# Mutations in a minibinder against a Hymenobacter DUF3168 domain-containing protein

Target, a DUF3168 domain-containing protein from Hymenobacter: MPTYDPILTIQKAVFKALGEAQINYVSTPISIYEFVPESAPNHYILLSQQSCIPGATSAARCKVWECTILLDIVTGFPSIQQSTSTVAGEIAAQVLEVLEGKRLELTNGFQMSPTQLIMSNNLIDNKTKDMIDVHRFLRFSFGLEQHQ

Starting minibinder: GERAERRRHRALFARVRQLFVMAQDADWLIRSGRDVDEGFRLYQRIIDEIEELERNARDDNERSVYRQVRDNVEDRMEIDARLALRLALRRRR

Predicted starting complex, target first:
């Protein structure tokens, strides 16, 4: 009975789910990164801060974990645009459609409760005088069980 | 140059993401009832750290980013303070 890393399991499931959803902006696919490359486009999703803590276990036969993932939706555009938060919001809506309230397909004997959004924040970054980045941070919680 | 500015920007937002996660940890301590006093102590440490980051910000944009973070954290803390008050009132008195 191997013990598997719950963070790796949920991370793979999230990447798979978001990738299959073909999240886009104006029909252009939105890339999802763990590490932002030098050549990153102006619009992308960064899978960031991940955590997993053991939950209260009532019996040795079932391990319970609370895992979290922070998604940083980054959108860049010229400073003169009137509705600078709309693009990040549209991408966030697609992410929510994929994850919020859903039970993702997990491997390695894990099962999960429905995904919960636990944080949604905006932040505006006046990157240069001509360019603005708008960030939408979404943090999700995943209750995982591994039956031994 | 450009490369150094990109690295600085990435570092800035790595810090921002870390601060939000810490604030969520404080929120969880309070809302779960696990350790309400520690939750508020953690909030105070986070706010103190953000205030220092604002003071040491290298330019107006960096300062503005940290101010936005502080505003978000303070809003969350106020919600949690109202919750803690409601719980105290429910214990009678």
């Amino acid at each position: 009975m191997p013990t598997y890393d719950p963070i790796l399991t949920i991370q793979k499931a999230v990447f798979k789910a978001l990738g299959e959803a073909q999240i886009n902006y104006v029909s252009t696919p939105i890339s999802i990164y763990e590490f932002v490359p030098e050549s990153a486009p102006n619009h992308y999703i960064l899978l960031s801060q991940q955590s997993c803590i053991p939950g209260a276990t009532s019996a040795a036969r079932c391990k319970v974990w609370e895992c979290t993932i922070l998604l940083d939706i980054v959108t860049g555009f010229p400073s003169i645009q009137q509705s600078t938060s709309t693009v990040a919001g549209e991408i966030a809506a697609q992410v929510l459609e994929v994850l919020e309230g859903k039970r993702l397909e997990l491997t390695n004997g894990f099962q999960m409760s429905p995904t919960q959004l636990i944080m949604s924040n905006n932040l505006i970054d006046n990157k240069t005088k001509d360019m603005i980045d708008v960030h939408r941070f979404l943090r999700f919680s995943f209750g995982l069980e591994q039956h031994q | 140059g450009e490369r150094a500015e990109r690295r600085r920007h990435r570092a800035l937002f790595a810090r921002v993401r870390q601060l939000f996660v810490m604030a969520q940890d404080a929120d969880w301590l309070i809302r779960s009832g696990r350790d309400v006093d520690e939750g508020f102590r953690l909030y105070q440490r986070i706010i103190d750290e953000i205030e220092e980051l604002e003071r040491n910000a290298r330019d107006d944009n960096e300062r503005s980013v940290y101010r936005q973070v502080r505003d978000n954290v303070e809003d969350r803390m106020e919600i949690d303070a109202r919750l803690a008050l409601r719980l105290a009132l429910r214990r009678r008195r």

All structures were computed, and every statement about binding rests on a prediction for the modelled interface, not on a measurement.

## The surface around target Met119 and Arg139

The first mutant combined Q24W in binder helix 1 with N72F in helix 3. Gln24 had rested against target Ile118 and Arg139, while Asn72 only grazed target Asn121 and Asn122. The mutant was predicted to bind better and became the incumbent. Trp24 kept the old contacts and added target Met119, and Phe72 lay against Met119 and Asn121. Covering the nonpolar methionine may have helped, although neither mutation could be credited alone.

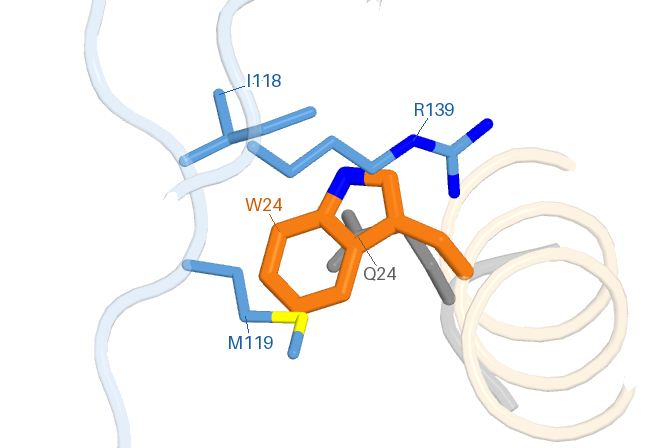
Q24W near target Ile118, Met119 and Arg139, with the old side chain in gray, the new one in orange and target residues in blue. In every panel, a dashed line is a polar contact in that particular model; the description keeps to bonds found in a majority of the models.

W24S then removed the large ring lying against target Ile118, Met119 and Arg139. The modelled interaction got stronger, and serine was carried forward. Ser24 gave up Ile118 but still touched Met119 and formed a hydrogen bond to Arg139, while binder Val21 gained contact with target Leu70. A small hydroxyl group apparently suited the space beside the arginine better than a bulky ring.

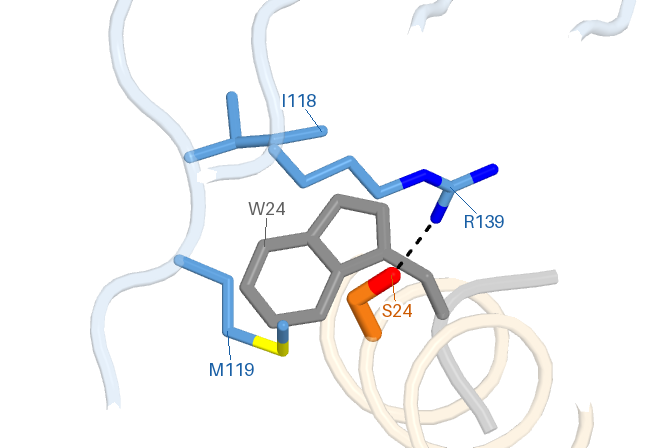
W24S beside target Ile118, Met119 and Arg139.

F20Q and V21I changed adjacent residues of helix 1. Phe20 had covered target Met119, Asn121, Leu123 and Phe137, and Val21 had touched target Gln49, Leu70 and Arg139. The pair came out behind in the prediction and was dropped. Ile21 reproduced the valine's contacts, but Gln20 retained only Phe137, and binder Phe13 lost touch with that ring. A polar amide on a largely hydrophobic patch was the likelier cause, though it was not tested separately.

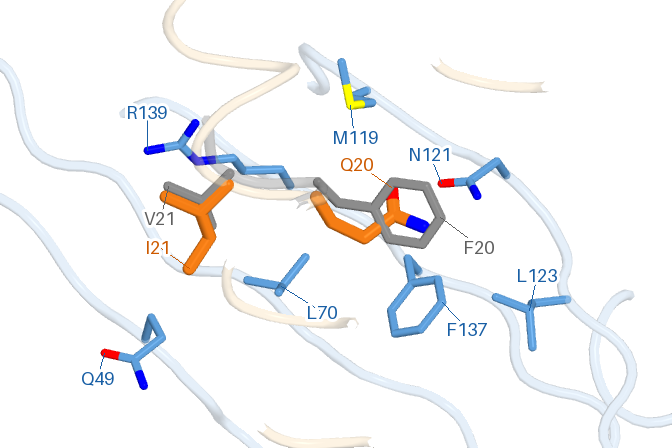
F20Q and V21I with target Gln49, Leu70, Met119, Asn121, Leu123, Phe137 and Arg139.

The next mutant paired E5F, at a helix 1 position without steady target contact, with F72M, which replaced the ring against target Met119 and Asn121. It was predicted to bind more weakly, so the incumbent stayed. Phe5 reached target Lys127 and Thr128, and Met72 exchanged Met119 for Leu123. Binder Val16 and Arg17 both lost contact with target Phe137, and Arg17 no longer lay against target Asp72. Fresh contacts elsewhere may not have compensated for this loosening at the center.

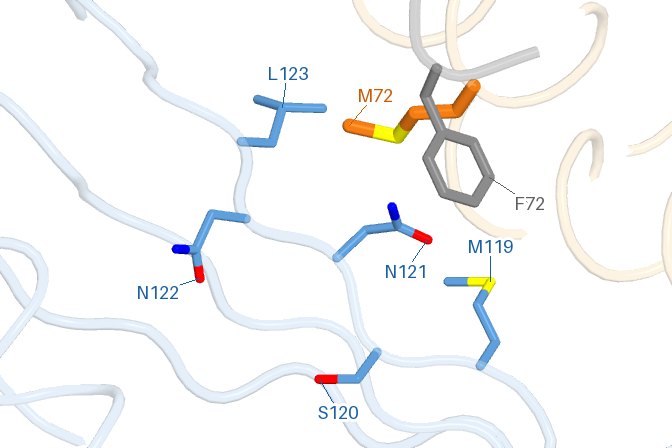
F72M alongside target Met119, Asn121 and Leu123.

S24N put an amide in place of the hydroxyl that bonded to target Arg139 beside Met119. The result was a predicted loss, and serine remained. Asn24 touched Arg139 without the hydrogen bond and left Met119, while binder Val21 lost target Leu70. Polarity alone was evidently insufficient here; the size and bonding geometry of serine probably mattered.

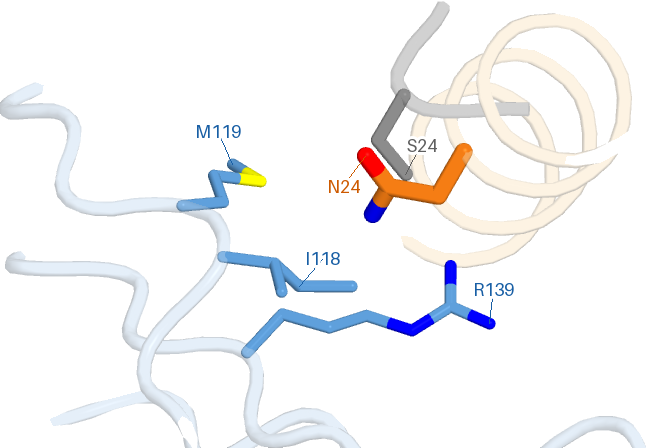
S24N near target Ile118, Met119 and Arg139.

F20L shortened the helix 1 side chain that spanned target Met119, Asn121, Leu123 and Phe137. This mutant was predicted to bind more tightly and took over as the incumbent. Leu20 touched just Met119 and Phe137, so the gain did not come from wider contact. Taken with the glutamine mutant, this suggested a preference for a hydrophobic residue, with leucine perhaps fitting more easily than a rigid ring.

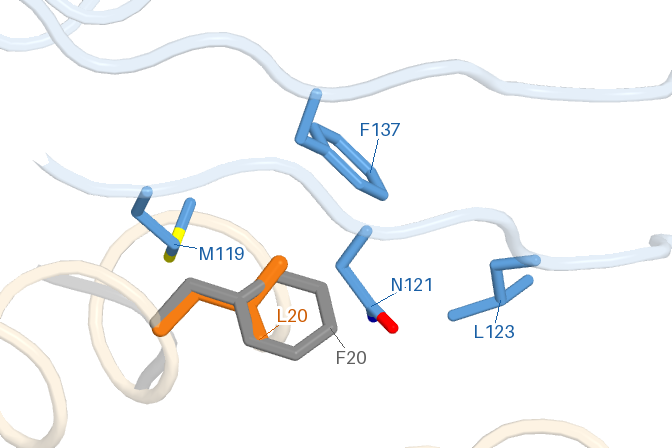
F20L facing target Met119, Asn121, Leu123 and Phe137.

## The surface around target Asp125 and the binder's outer positions

N61H and V65K were made together in helix 3. Asn61 had formed hydrogen bonds to target Asp125 and the backbone of Asn126, and Val65 had leaned on target Leu123 and Asp125. Predicted binding was essentially unchanged, and neither mutation was kept. Lys65 preserved the valine's contacts and added a salt bridge to Asp125, whereas His61 bonded to Asp125 but lost Asn126. Gain and loss may have cancelled, or the salt bridge may have been worth little in competition with water.

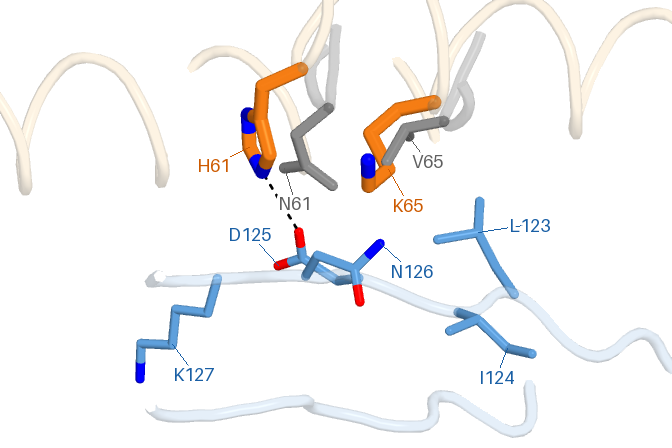
N61H and V65K beside target Leu123, Asp125 and Asn126.

F13I was accompanied by Q44G. Phe13, in helix 1, had lain across target Leu123, Asp125, His135 and Phe137, while Gln44, in helix 2, had no consistent target partner. The mutant came out level in the prediction and did not displace the incumbent. Ile13 touched only Asp125, and Gly44 stayed clear of the target. The ring's broad footprint seemed to contribute less than its size implied.

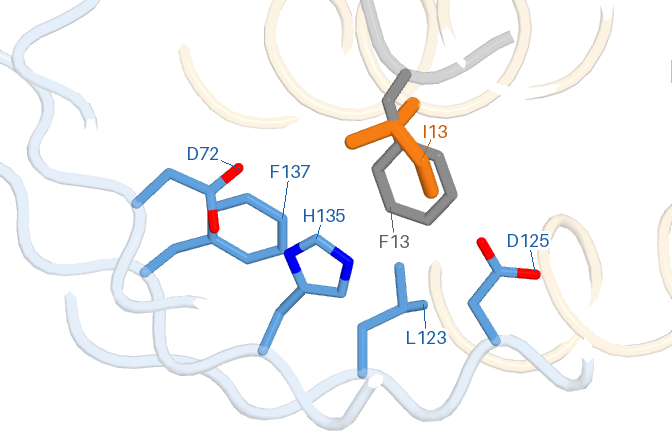
F13I with target Asp72, Leu123, Asp125, His135 and Phe137.

F13L replaced the same ring, this time together with S32T at a helix 1 position that did not steadily touch the target. The modelled interaction was about as strong as before, and the incumbent was retained. Leu13 met only target His135, and Thr32 found no partner. Position 13 again appeared to tolerate a smaller hydrophobic residue.

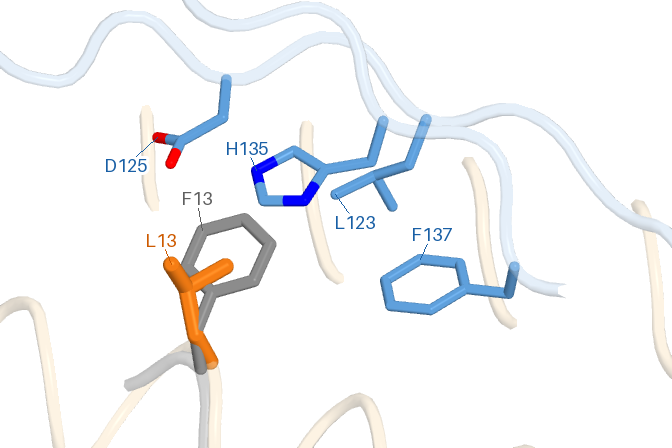
F13L near target Leu123, Asp125, His135 and Phe137.

E38Q removed a negative charge from binder helix 2, where Glu38 had made no lasting contact with the target. There was neither a predicted gain nor a predicted loss, and the mutation was set aside. Gln38 also stayed away from the interface, which probably explained the indifference.

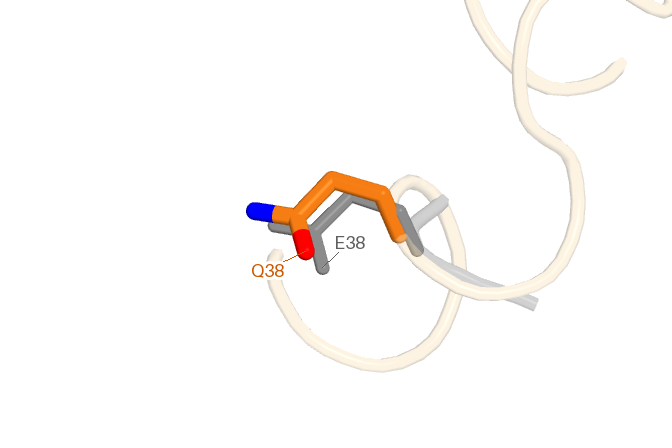
E38Q in the binder, with no target residue close enough to be drawn.

F13A and F72Y altered the ring over target Leu123, Asp125, His135 and Phe137 and the ring against target Met119 and Asn121. The mutant was predicted to bind about equally well and was not adopted. Ala13 merely brushed His135, and Tyr72 retained only Asn121. Binder Val16 gained target Leu123 as binder Gln68 lost it, and binder Arg17 gained target Leu46. Such adjustments by neighbors may have offset the missing bulk.

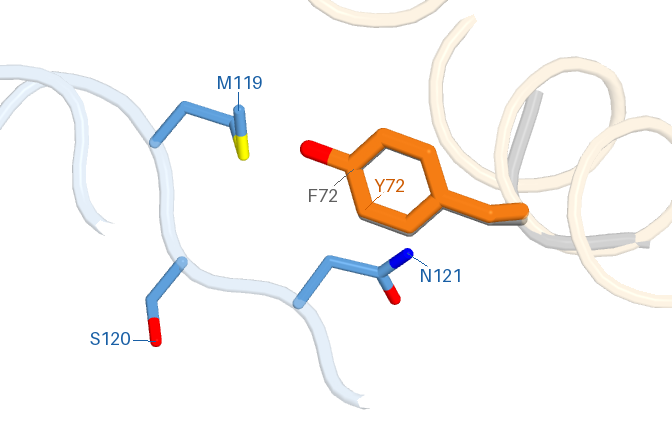
F72Y beside target Met119, Ser120 and Asn121.

H9N and W28Q lay toward opposite ends of helix 1. His9 had hydrogen-bonded to target Asp125 and touched Lys127, while Trp28 had hardly reached target Glu66. The pair came out ahead in the prediction, and both mutations entered the incumbent. Asn9 kept the Asp125 bond and the Lys127 contact, and Gln28 settled against target Ile118. Binder Arg10 now touched target Val36 and bonded to the backbone of Pro37, and binder Arg17 reached target Leu46. Smaller side chains may have let the helix seat better, but their separate contributions remained unknown.

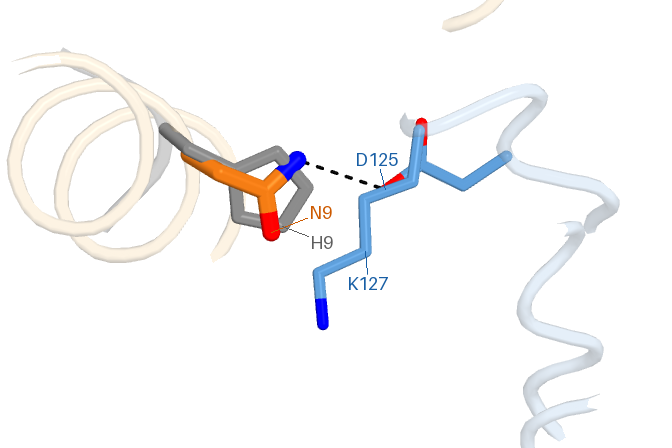
H9N next to target Asp125 and Lys127.

## Target Glu66 and the strand from Leu123 to Lys127

R34Y and N61Y introduced tyrosines into a binder loop and helix 3. Arg34 had formed a salt bridge with target Glu66, and Asn61 had bonded to target Asp125 and the Asn126 backbone. The mutant was predicted to bind far worse and was discarded. Tyr34 made no steady target contact. Tyr61 kept the Asp125 bond and touched Asn126 and Lys127, but lacked the backbone bond, and binder Arg17 lost its hydrogen bond to target Ser48. Because the His61 mutant had given up the same backbone bond without a net penalty, the broken salt bridge or the bulk of Tyr61 seemed more likely causes.

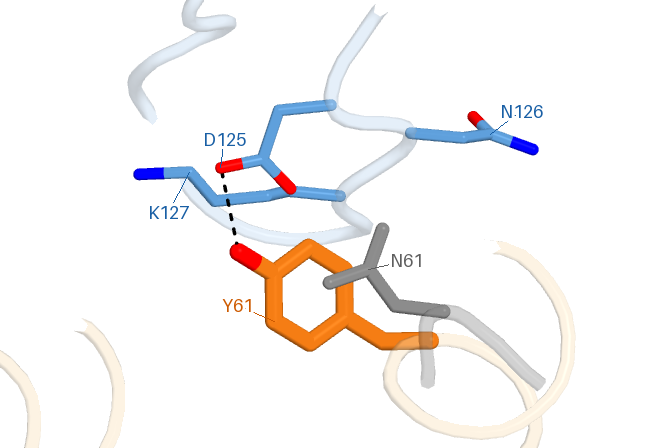
N61Y with target Asp125, Asn126 and Lys127.

Q68L changed a helix 3 glutamine that lay against target Leu123 and hydrogen-bonded to the backbone of Ile124. A large predicted loss followed, leaving the incumbent in place. Leu68 scarcely touched Ile124, and binder Arg10 lost its bond to the backbone of target Val36. Backbone groups along a strand edge need polar partners, which a leucine side chain cannot supply, and this probably accounted for much of the loss.

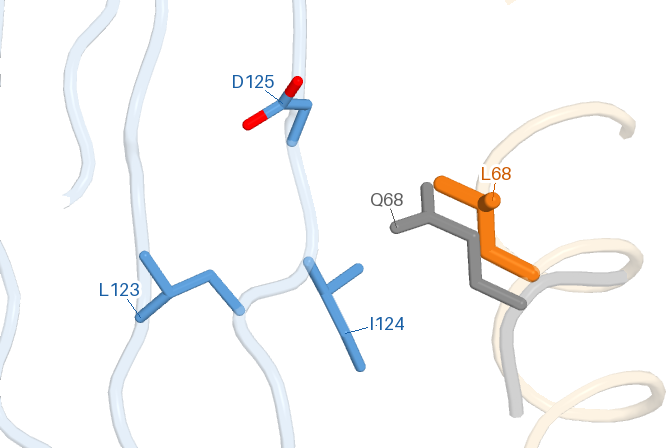
Q68L alongside target Leu123, Ile124 and Asp125.

F13M was combined with D71R. Phe13 had covered target Leu123, Asp125, His135 and Phe137, whereas Asp71, in helix 3, had no stable target contact. The prediction showed no clear change, and the incumbent stood. Met13 kept those contacts except Phe137, and Arg71 did not engage the target. Binder Arg10 let go of target Val36 and Pro37, suggesting that its hold on that loop was dispensable.

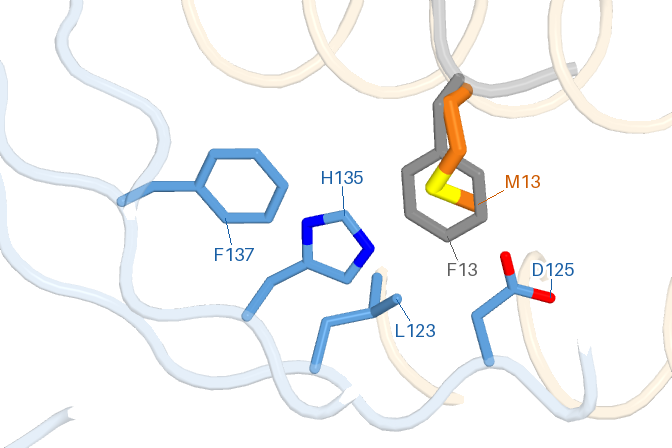
F13M, from the mutant also carrying D71R, near target Leu123, Asp125, His135 and Phe137.

F13M was then made alone, replacing the same ring. It too came out even in the prediction and was not carried forward. Met13 again touched target Leu123, Asp125 and His135, and binder Arg10 again released the target loop. The flexible methionine thus appeared to be an adequate substitute, and D71R had made no evident difference.

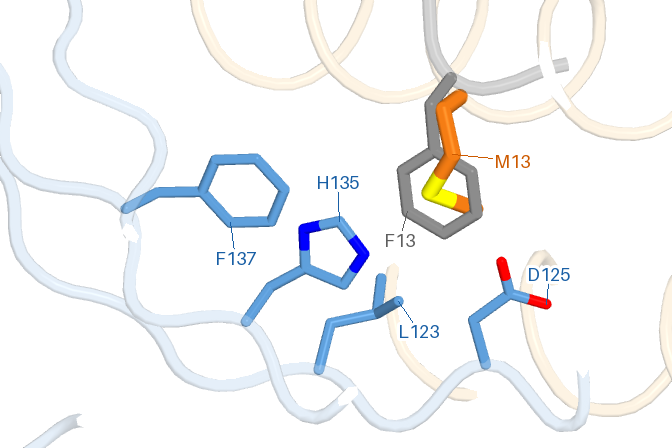
F13M alone, facing target Leu123, Asp125, His135 and Phe137.

F13Y and Q68R changed the ring over target Leu123, Asp125, His135 and Phe137 and the glutamine that touched Leu123 and bonded to the Ile124 backbone. The modelled interaction got much weaker, and both were rejected. Arg68 preserved the glutamine's contacts, while Tyr13 lost Phe137 and gained a hydrogen bond to Asp125. Binder Asn9 lost its own bond to Asp125, and binder Asn61 separated from target Asn126. The new hydroxyl may have competed for the aspartate, or the longer arginine may have shifted helix 3; the pair could not distinguish these explanations.

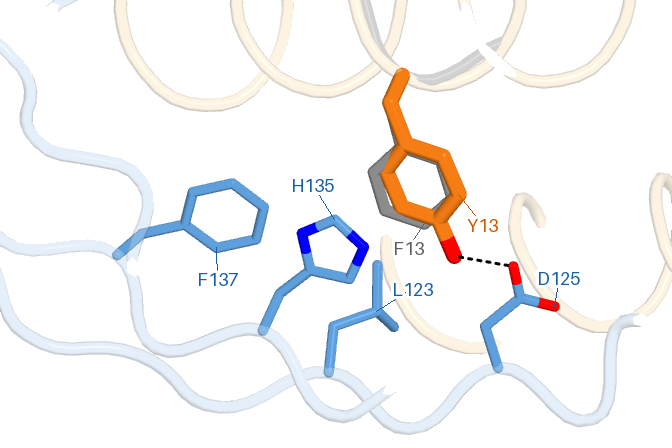
F13Y with target Leu123, Asp125, His135 and Phe137.

## The interface as a whole

The best design carried H9N, F20L, Q24S, W28Q and N72F. It was predicted to bind far better than the starting minibinder, with a confidently modelled interface.

Final minibinder: GERAERRRNRALFARVRQLLVMASDADQLIRSGRDVDEGFRLYQRIIDEIEELERNARDDNERSVYRQVRDFVEDRMEIDARLALRLALRRRR

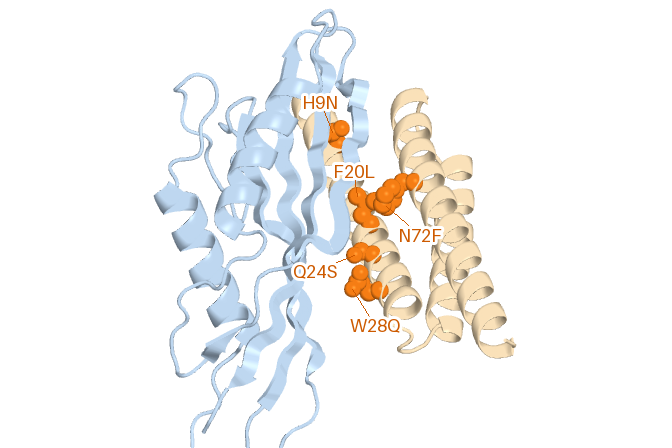
The final complex, with the target in pale blue, the binder in pale orange and side chains that differ from the start as orange spheres.

The predictions favored a nonpolar center on target Met119 and Phe137, with leucine at binder position 20 and serine at 24 bonding to target Arg139. Phe72 helped cover Met119, and Asn9 and Gln28 were favored together, but none of these was tested alone. Binder Arg17 and Asp25 formed salt bridges with target Asp72 and Arg139, and binder Val16 and Val21 added nonpolar contact; their individual importance was not established.

At the edges, the predictions favored well-matched polar side chains. The clearest case was binder Gln68, which bonded to the backbone of target Ile124. Designs retaining binder Asn9 and Asn61 around target Asp125, and Arg34 opposite target Glu66, also fared well. Position 13 accepted nonpolar residues of various sizes, while changes at binder positions 32, 38, 44 and 71 brought no apparent benefit.

The predictions argued against leucine at 68 and against asparagine or tryptophan in place of Ser24. Less certainly, because each came with another mutation, they disfavored glutamine at 20, methionine at 72, arginine at 68 and tyrosine at 13, 34 or 61. Overall, they favored close fit and satisfied hydrogen bonds over larger side chains and additional contacts.